Researcher: The target is a helix-turn-helix protein from Sphingobacterium.

Target sequence: MIMENLITDEAKRFKAFRLAENLTQEELGEALGKTKSWINKVENGSRRITLTEVSILRKKFDMSYEWFYEGKGKRVESGKDENLLTVTTALKNEVDLLKQKVEKQDQIIKKLVRDFYAKD

Starting binder sequence: HFTAREQRLIDDYIALLAFLQATFDALAAGADHDILIDLVLQVEQGANALTRNLVAYYGLPPDPEAREVDPDDDDEDDDDDKELLRRRFGGPN

A model of the two together, with the target as the first chain:
């Protein structure tokens, strides 16, 4: 994907969430199992944050999925009853991206099998 | 026969397809969101691991999104460190 600093609203809200929680990049990195460089890259748009990290922010800091993905409602939402469309849309987008990655792998695996049988 | 390494790549891919199909089925069935998120996490972990193994097998350039090892740019200052220095020393530009 080509992003000429069309930094997603997600990158902006990721940084806004960290600052609102009064966390340094190093502290948030520790919570996510990432380095502070990784956090900086997400915030400047060089690295996409995935549902994996978003779910950790939800679990550890009660970040609202609706707020993060759509900018609506409260930044923090404890419990359940999130907007179902928002969560389902985020899940569908992640599955579509994973499907694309698997399709690239499929092409490589098919080549491996074809090359094996072409030897004999 | 495929080598053991080649067979493992194929087996990992087949397992990944099964997890991906299970995720699609659960999504269509309206499964609980926590279950769906867990399935997505498993597929993502498996896809990243397979990508790394395919890259290593074919000698391809590493996929940055699948990388588990931090790059050699760990000495790059982050915005928080720069901001702390700015407050302490008058904020260099």
């Amino acid at each position: 994907m080509i992003m000429e600093n069309l930094i997603t609203d997600e990158a902006k809200r990721f940084k806004a969430f960290r600052l609102a929680e009064n966390l340094t990049q190093e502290e948030l990195g520790e919570a996510l199992g990432k380095t502070k460089s990784w956090i900086n890259k997400v915030e400047n748009g060089s690295r996409r944050i995935t549902l994996t990290e978003v779910s950790i922010l939800r679990k550890k800091f009660d970040m609202s999925y609706e707020w993060f993905y759509e900018g609506k409602g409260k930044r923090v939402e404890s419990g359940k009853d999130e907007n179902l469309l928002t969560v389902t849309t985020a899940l569908k987008n992640e599955v579509d991206l994973l499907k694309q990655k698997v399709e690239k792998q499929d092409q490589i695996i098919k080549k491996l099998v074809r090359d094996f049988y072409a030897k004999d | 026969h495929f080598t053991a390494r080649e067979q493992r790549l194929i087996d990992d891919y087949i397992a990944l397809l099964a997890f991906l199909q299970a995720t699609f089925d659960a999504l269509a069935a309206g499964a609980d969101h926590d279950i769906l998120i867990d399935l997505v996490l498993q597929v993502e972990q498996g896809a990243n691991a397979l990508t790394r193994n395919l890259v290593a097998y074919y000698g391809l350039p590493p996929d940055p999104e699948a990388r588990e090892v931090d790059p050699d740019d760990d000495d790059e200052d982050d915005d928080d460190d720069k901001e702390l220095l700015r407050r302490r020393f008058g904020g260099p530009n």

Modeller: All the interfaces here are modelled, and their effects on binding are computed rather than measured.

Researcher: What does the binder mutation H1I do in the first round?

Modeller: It is predicted to leave binding about the same. Histidine and isoleucine both only graze target F116 from the binder's opening loop, so there is probably little to gain or lose. The starting design remains the running best.

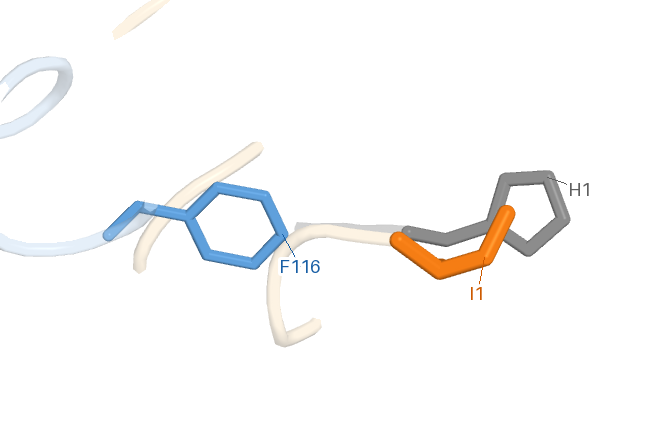
Binder mutation H1I near target F116, with the old side chain gray, the new one orange and the target residue blue. Only one of the repeated predictions is pictured each time, with dashes for its possible hydrogen bonds; the text counts only contacts that most of the models share.

Researcher: What about Y13P in helix 1 together with I37M in helix 2?

Modeller: The pair is predicted to impair binding and is dropped. Binder Y13 hydrogen-bonds to target D106 and rests against target I109, while binder I37 meets target Y65. The mutant cannot be placed reliably. Proline may disrupt the helix, but its effect is not separated from the methionine's.

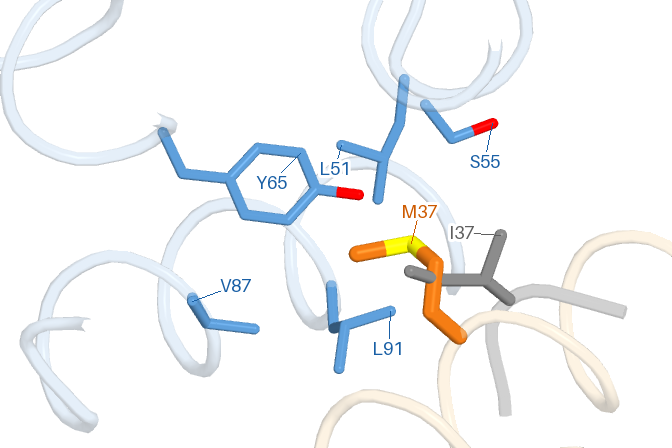
Binder mutation I37M with target L51, S55, Y65, V87 and L91.

Researcher: And V40M with V43W, both in helix 2?

Modeller: Impaired binding is the prediction, so both valines stay. Binder V40 lightly touches target L91, E94, V95 and L98, and binder V43 lies against that same L98. Larger side chains might crowd the target helix, though the mutant's pose is too uncertain to tell.

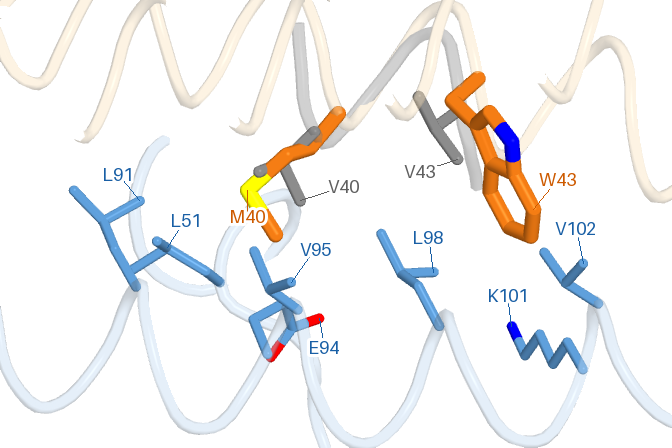
Binder mutations V40M and V43W with target residues including L91, E94, V95 and L98.

Researcher: How does F24A in helix 1 fare?

Modeller: It is predicted to improve binding greatly and becomes the running best. Phenylalanine presses against target V95 and K99, which alanine hardly reaches. Yet binder L20 gains contact with target L98, and binder L27 with target L91 and V95. The ring may have been holding the helices apart, so that removing it lets the neighbouring leucines settle in.

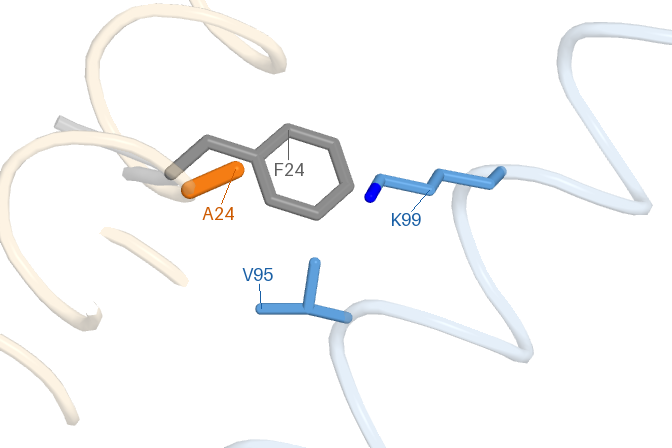
Binder mutation F24A with target V95 and K99.

Researcher: On that background, what comes of L50Y in helix 2 and R88E in helix 3?

Modeller: Together they are predicted to impair binding severely, and neither is kept. Binder L50 sits against target Q105. Binder R88 forms a salt bridge with target E27 and a hydrogen bond to the backbone of target N22. No dependable pose emerges for the mutant. Glutamate could repel target E27, or tyrosine could be too bulky.

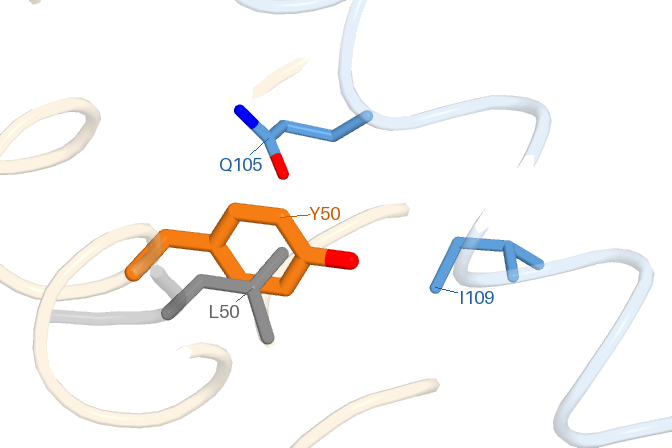
Binder mutation L50Y with target Q105 and I109.

Researcher: What about H33D in helix 2 with D70E in the long loop?

Modeller: This pair is also predicted to impair binding heavily and is discarded. Binder H33 nestles among target L84, V87 and L91 and hydrogen-bonds to target T88, while binder D70 makes a salt bridge with target R47. The new arrangement is uncertain. Placing a charge in that greasy patch could be costly, but the loop mutation may contribute.

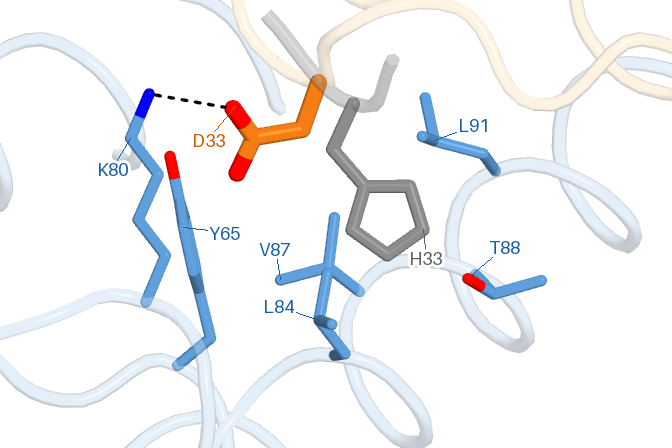
Binder mutation H33D with target residues including L84, V87, T88 and L91.

Researcher: What happens with T23I in helix 1?

Modeller: It is predicted to impair binding, so threonine stays. Either side chain only brushes target V95. Elsewhere, binder I37 gains target L91, but binder L16 loses target V102 and binder L27 loses target V95. The mutation may shift how helix 1 sits without adding a useful contact of its own.

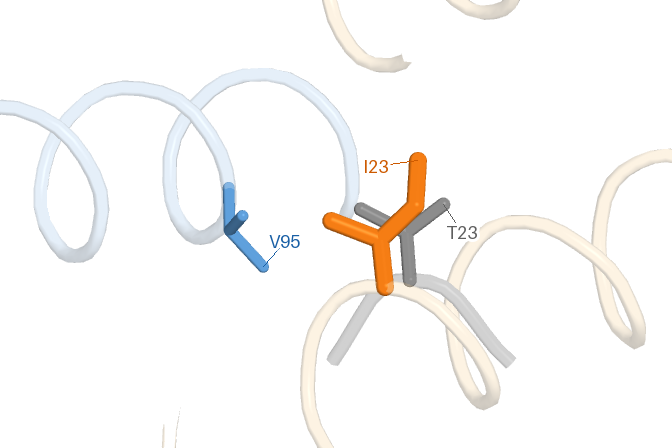
Binder mutation T23I with target V95.

Researcher: And L27W, a turn further along?

Modeller: Predicted binding is strongly impaired, and the running best stands. Leucine fits against target L91, K92 and V95, whereas tryptophan lies against target T88 and L91. Binder L20 also loses target L98. The large ring seems to undo part of the close fit that came with F24A.

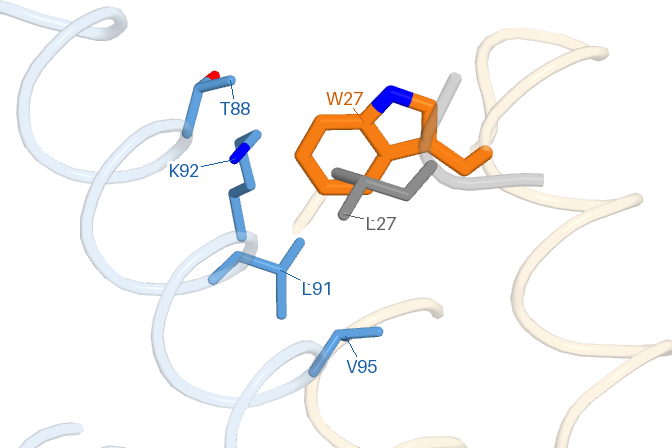
Binder mutation L27W with target T88, L91, K92 and V95.

Researcher: What does I37V do in helix 2?

Modeller: It is predicted to impair binding sharply and is not carried forward. In the running best, isoleucine touches target L51; valine meets target L91 instead. Binder D34 and D38 gain salt bridges with target R58 and K59, respectively. Reaching target L51 may matter, but the contacts do not readily explain so large an effect.

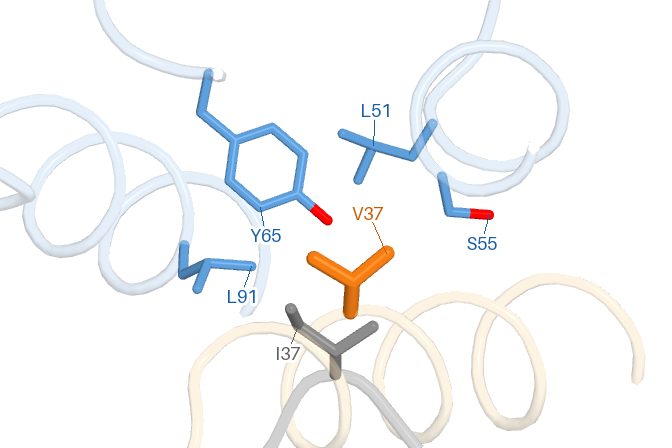
Binder mutation I37V with target L51, S55, Y65 and L91.

Researcher: How does the round with H33L go?

Modeller: The mutation is predicted to impair binding, so histidine is retained. Leucine keeps contact with target L84 and V87 but gives up target L91 and the hydrogen bond to target T88. Binder I37 and V40 pick up target L91. Which of these shifts accounts for the result is unclear.

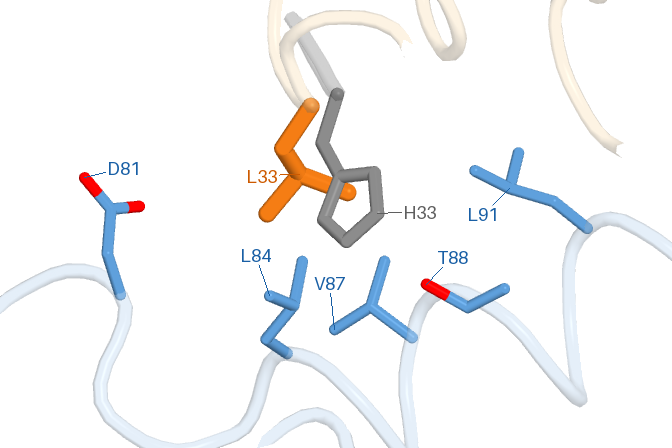
Binder mutation H33L with target D81, L84, V87, T88 and L91.

Researcher: What about L16K in helix 1?

Modeller: A large impairment of binding is predicted, and leucine stays. Binder L16 leans on target V102, while lysine finds no lasting contact with the target. A flexible, charged side chain is probably a poor partner for that nonpolar valine.

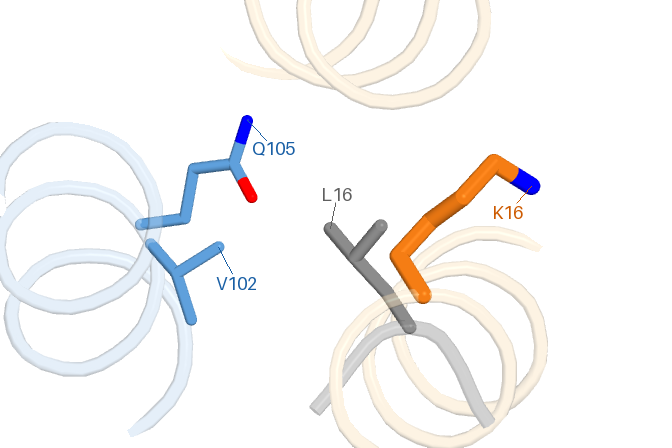
Binder mutation L16K with target V102 and Q105.

Researcher: And L41T in helix 2?

Modeller: This is predicted to improve binding, and it joins F24A in the running best. Leucine simply rests against target T52. Threonine keeps that contact and adds a hydrogen bond, which suggests that a small hydroxyl-bearing residue suits this polar spot. Binder Y58 also gains contact with target K111, although binder E44 comes close to the like-charged target E53.

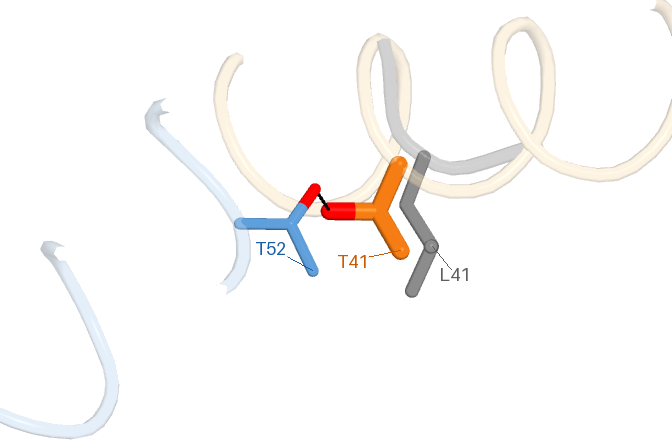
Binder mutation L41T with target T52.

Researcher: What follows from L27Y in helix 1 with D70F in the long loop?

Modeller: They are predicted to impair binding greatly and are set aside. Tyrosine trades the leucine's contacts with target L91 and K92 for target T88. Phenylalanine loses the aspartate's salt bridge with target R47 and finds no stable partner. Binder L20 loses target L98, as with L27W, which hints at trouble with a ring at binder position 27, but either mutation could be responsible.

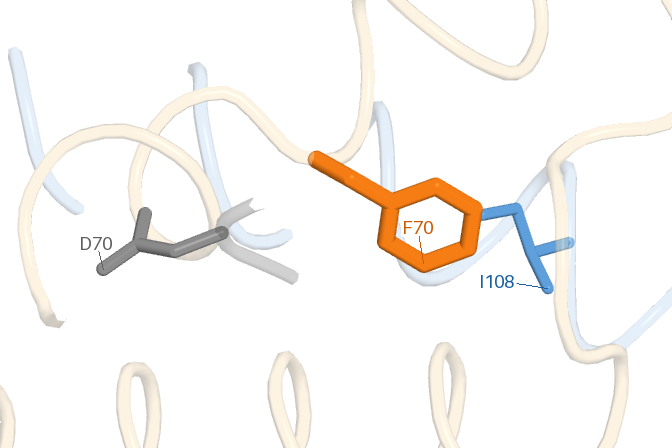
Binder mutation D70F with target I108, the old binder laid onto the new pose.

Researcher: How about L20R in helix 1 with D73T in the loop?

Modeller: Binding is predicted to be much impaired, so the running best holds. Arginine keeps the leucine's contacts with target K99 and V102 but not L98. Threonine loses the aspartate's hydrogen bond to target S37 and salt bridge with target K41. Binder E44 also loses its hydrogen bonds to target T50 and T52. A charge in the nonpolar seam is a plausible cause, though it is not tested alone.

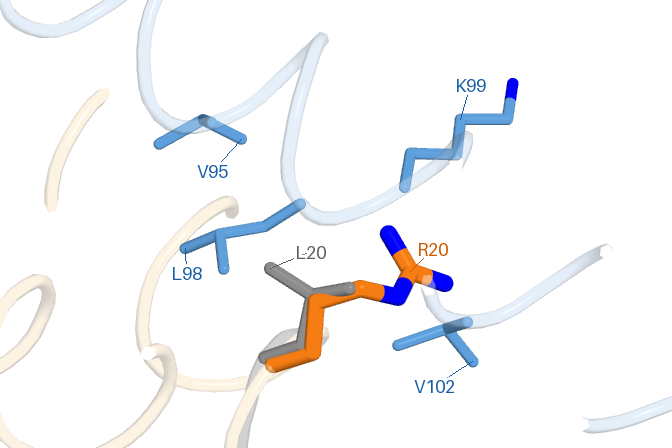
Binder mutation L20R with target V95, L98, K99 and V102.

Researcher: What do V43F in helix 2 and D78L in the loop do?

Modeller: The combination is predicted to impair binding and is dropped. Phenylalanine keeps the valine's contact with target L98 and adds target V102, but binder L20 loses target L98. Binder D78 has salt bridges with target K15 and R18, which leucine exchanges for contact with target K36. Crowding, lost charge pairing or both may be at work.

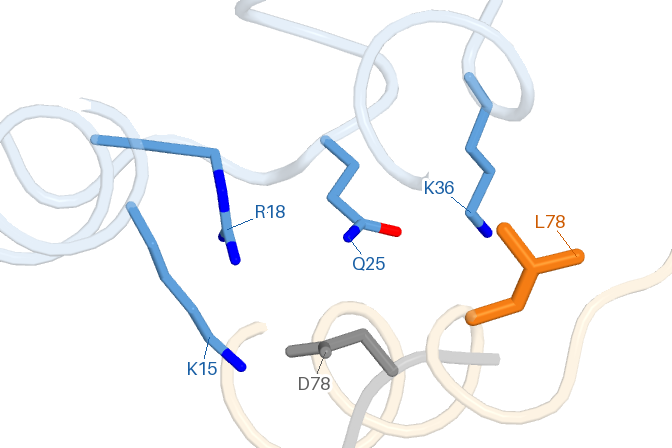
Binder mutation D78L with target K15, R18, Q25 and K36.

Researcher: And D73Y by itself?

Modeller: Predicted binding is essentially unchanged, and aspartate stays. Tyrosine only skims target S37 and K41, giving up the hydrogen bond and salt bridge. Those bonds apparently add little, which points indirectly to L20R as the costlier partner of D73T.

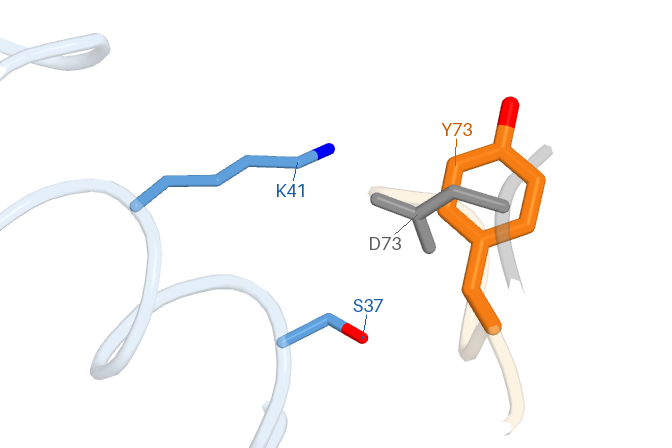
Binder mutation D73Y with target S37 and K41.

Researcher: What about Y13H in helix 1 with L50M in helix 2?

Modeller: The two are predicted to improve binding, and both enter the running best. Histidine preserves the tyrosine's hydrogen bond to target D106 and its contacts with target Q105 and I109. It lets go of target V102, which binder L17 now reaches. Methionine lies against target Q105 as leucine did. Binder I10 moves from target L112 to V113, and binder Y58 loses contacts with target K111 and L112. The helices may settle differently, but neither mutation can be credited alone.

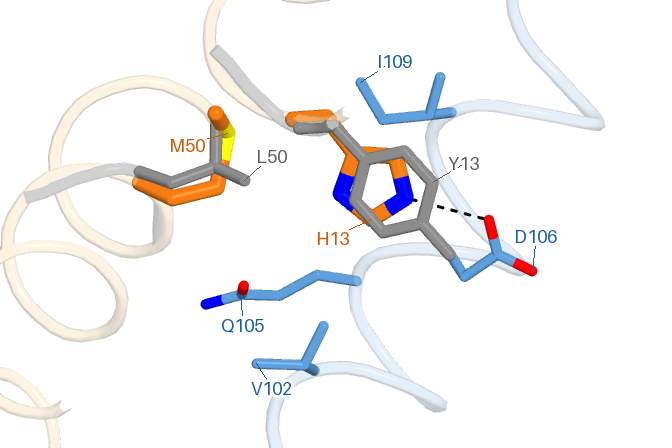
Binder mutations Y13H and L50M with target V102, Q105, D106 and I109.

Researcher: How does H33P in helix 2 fare?

Modeller: It makes no appreciable difference to predicted binding and is not adopted. Proline only grazes target L84, V87 and L91 and lacks the histidine's hydrogen bond to target T88. That bond therefore looks dispensable, at least on this background. The contacts do not explain why proline is tolerated when leucine is not.

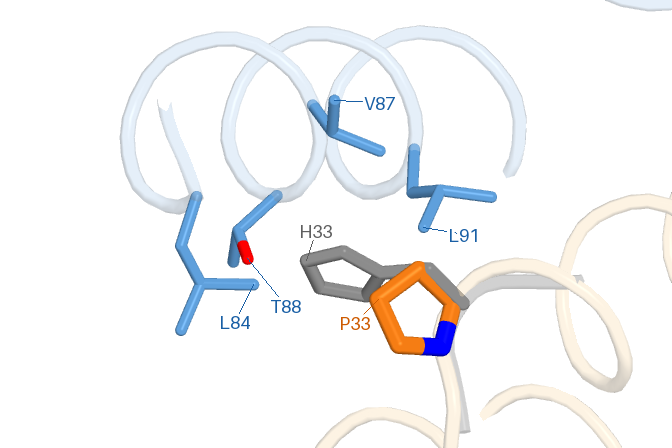
Binder mutation H33P with target L84, V87, T88 and L91.

Researcher: Which design is best overall?

Modeller: The one carrying Y13H, F24A, L41T and L50M, which is predicted to bind far better than the start and has a confidently modelled interface.

Its sequence: HFTAREQRLIDDHIALLAFLQATADALAAGADHDILIDLVTQVEQGANAMTRNLVAYYGLPPDPEAREVDPDDDDEDDDDDKELLRRRFGGPN

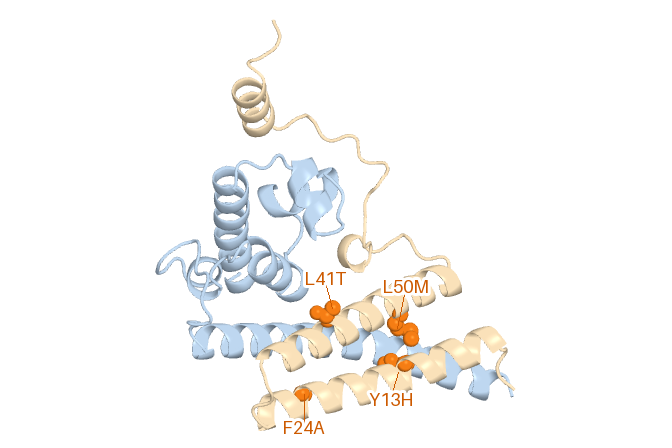
The whole final complex, with the target pale blue, the binder pale orange and the side chains that differ from the start as orange spheres.

Researcher: So what does this target want from a binder?

Modeller: The predictions favor a close, largely aliphatic fit along the target helix bearing L91, V95, L98 and V102. That means leucines at binder positions 16, 20 and 27, with a small alanine at 24. Binder position 37 is better served by isoleucine, which reaches target L51, than by valine.

At polar spots, they favor binder T41 hydrogen-bonding to target T52, and binder H13 and M50, as a pair, beside target Q105 and D106. The best model also pairs binder D78 with target K15 and R18, and binder R88 with target E27, though neither position is tested alone. Binder positions 1 and 73 look more forgiving.

They argue against bulky rings at binder positions 24 and 27, isoleucine at 23, leucine at 33 and lysine at 16. Less certainly, they disfavor arginine at binder position 20, proline at 13 and larger residues at 40 and 43. Above all, they favor side chains that leave their neighbours room to reach the target.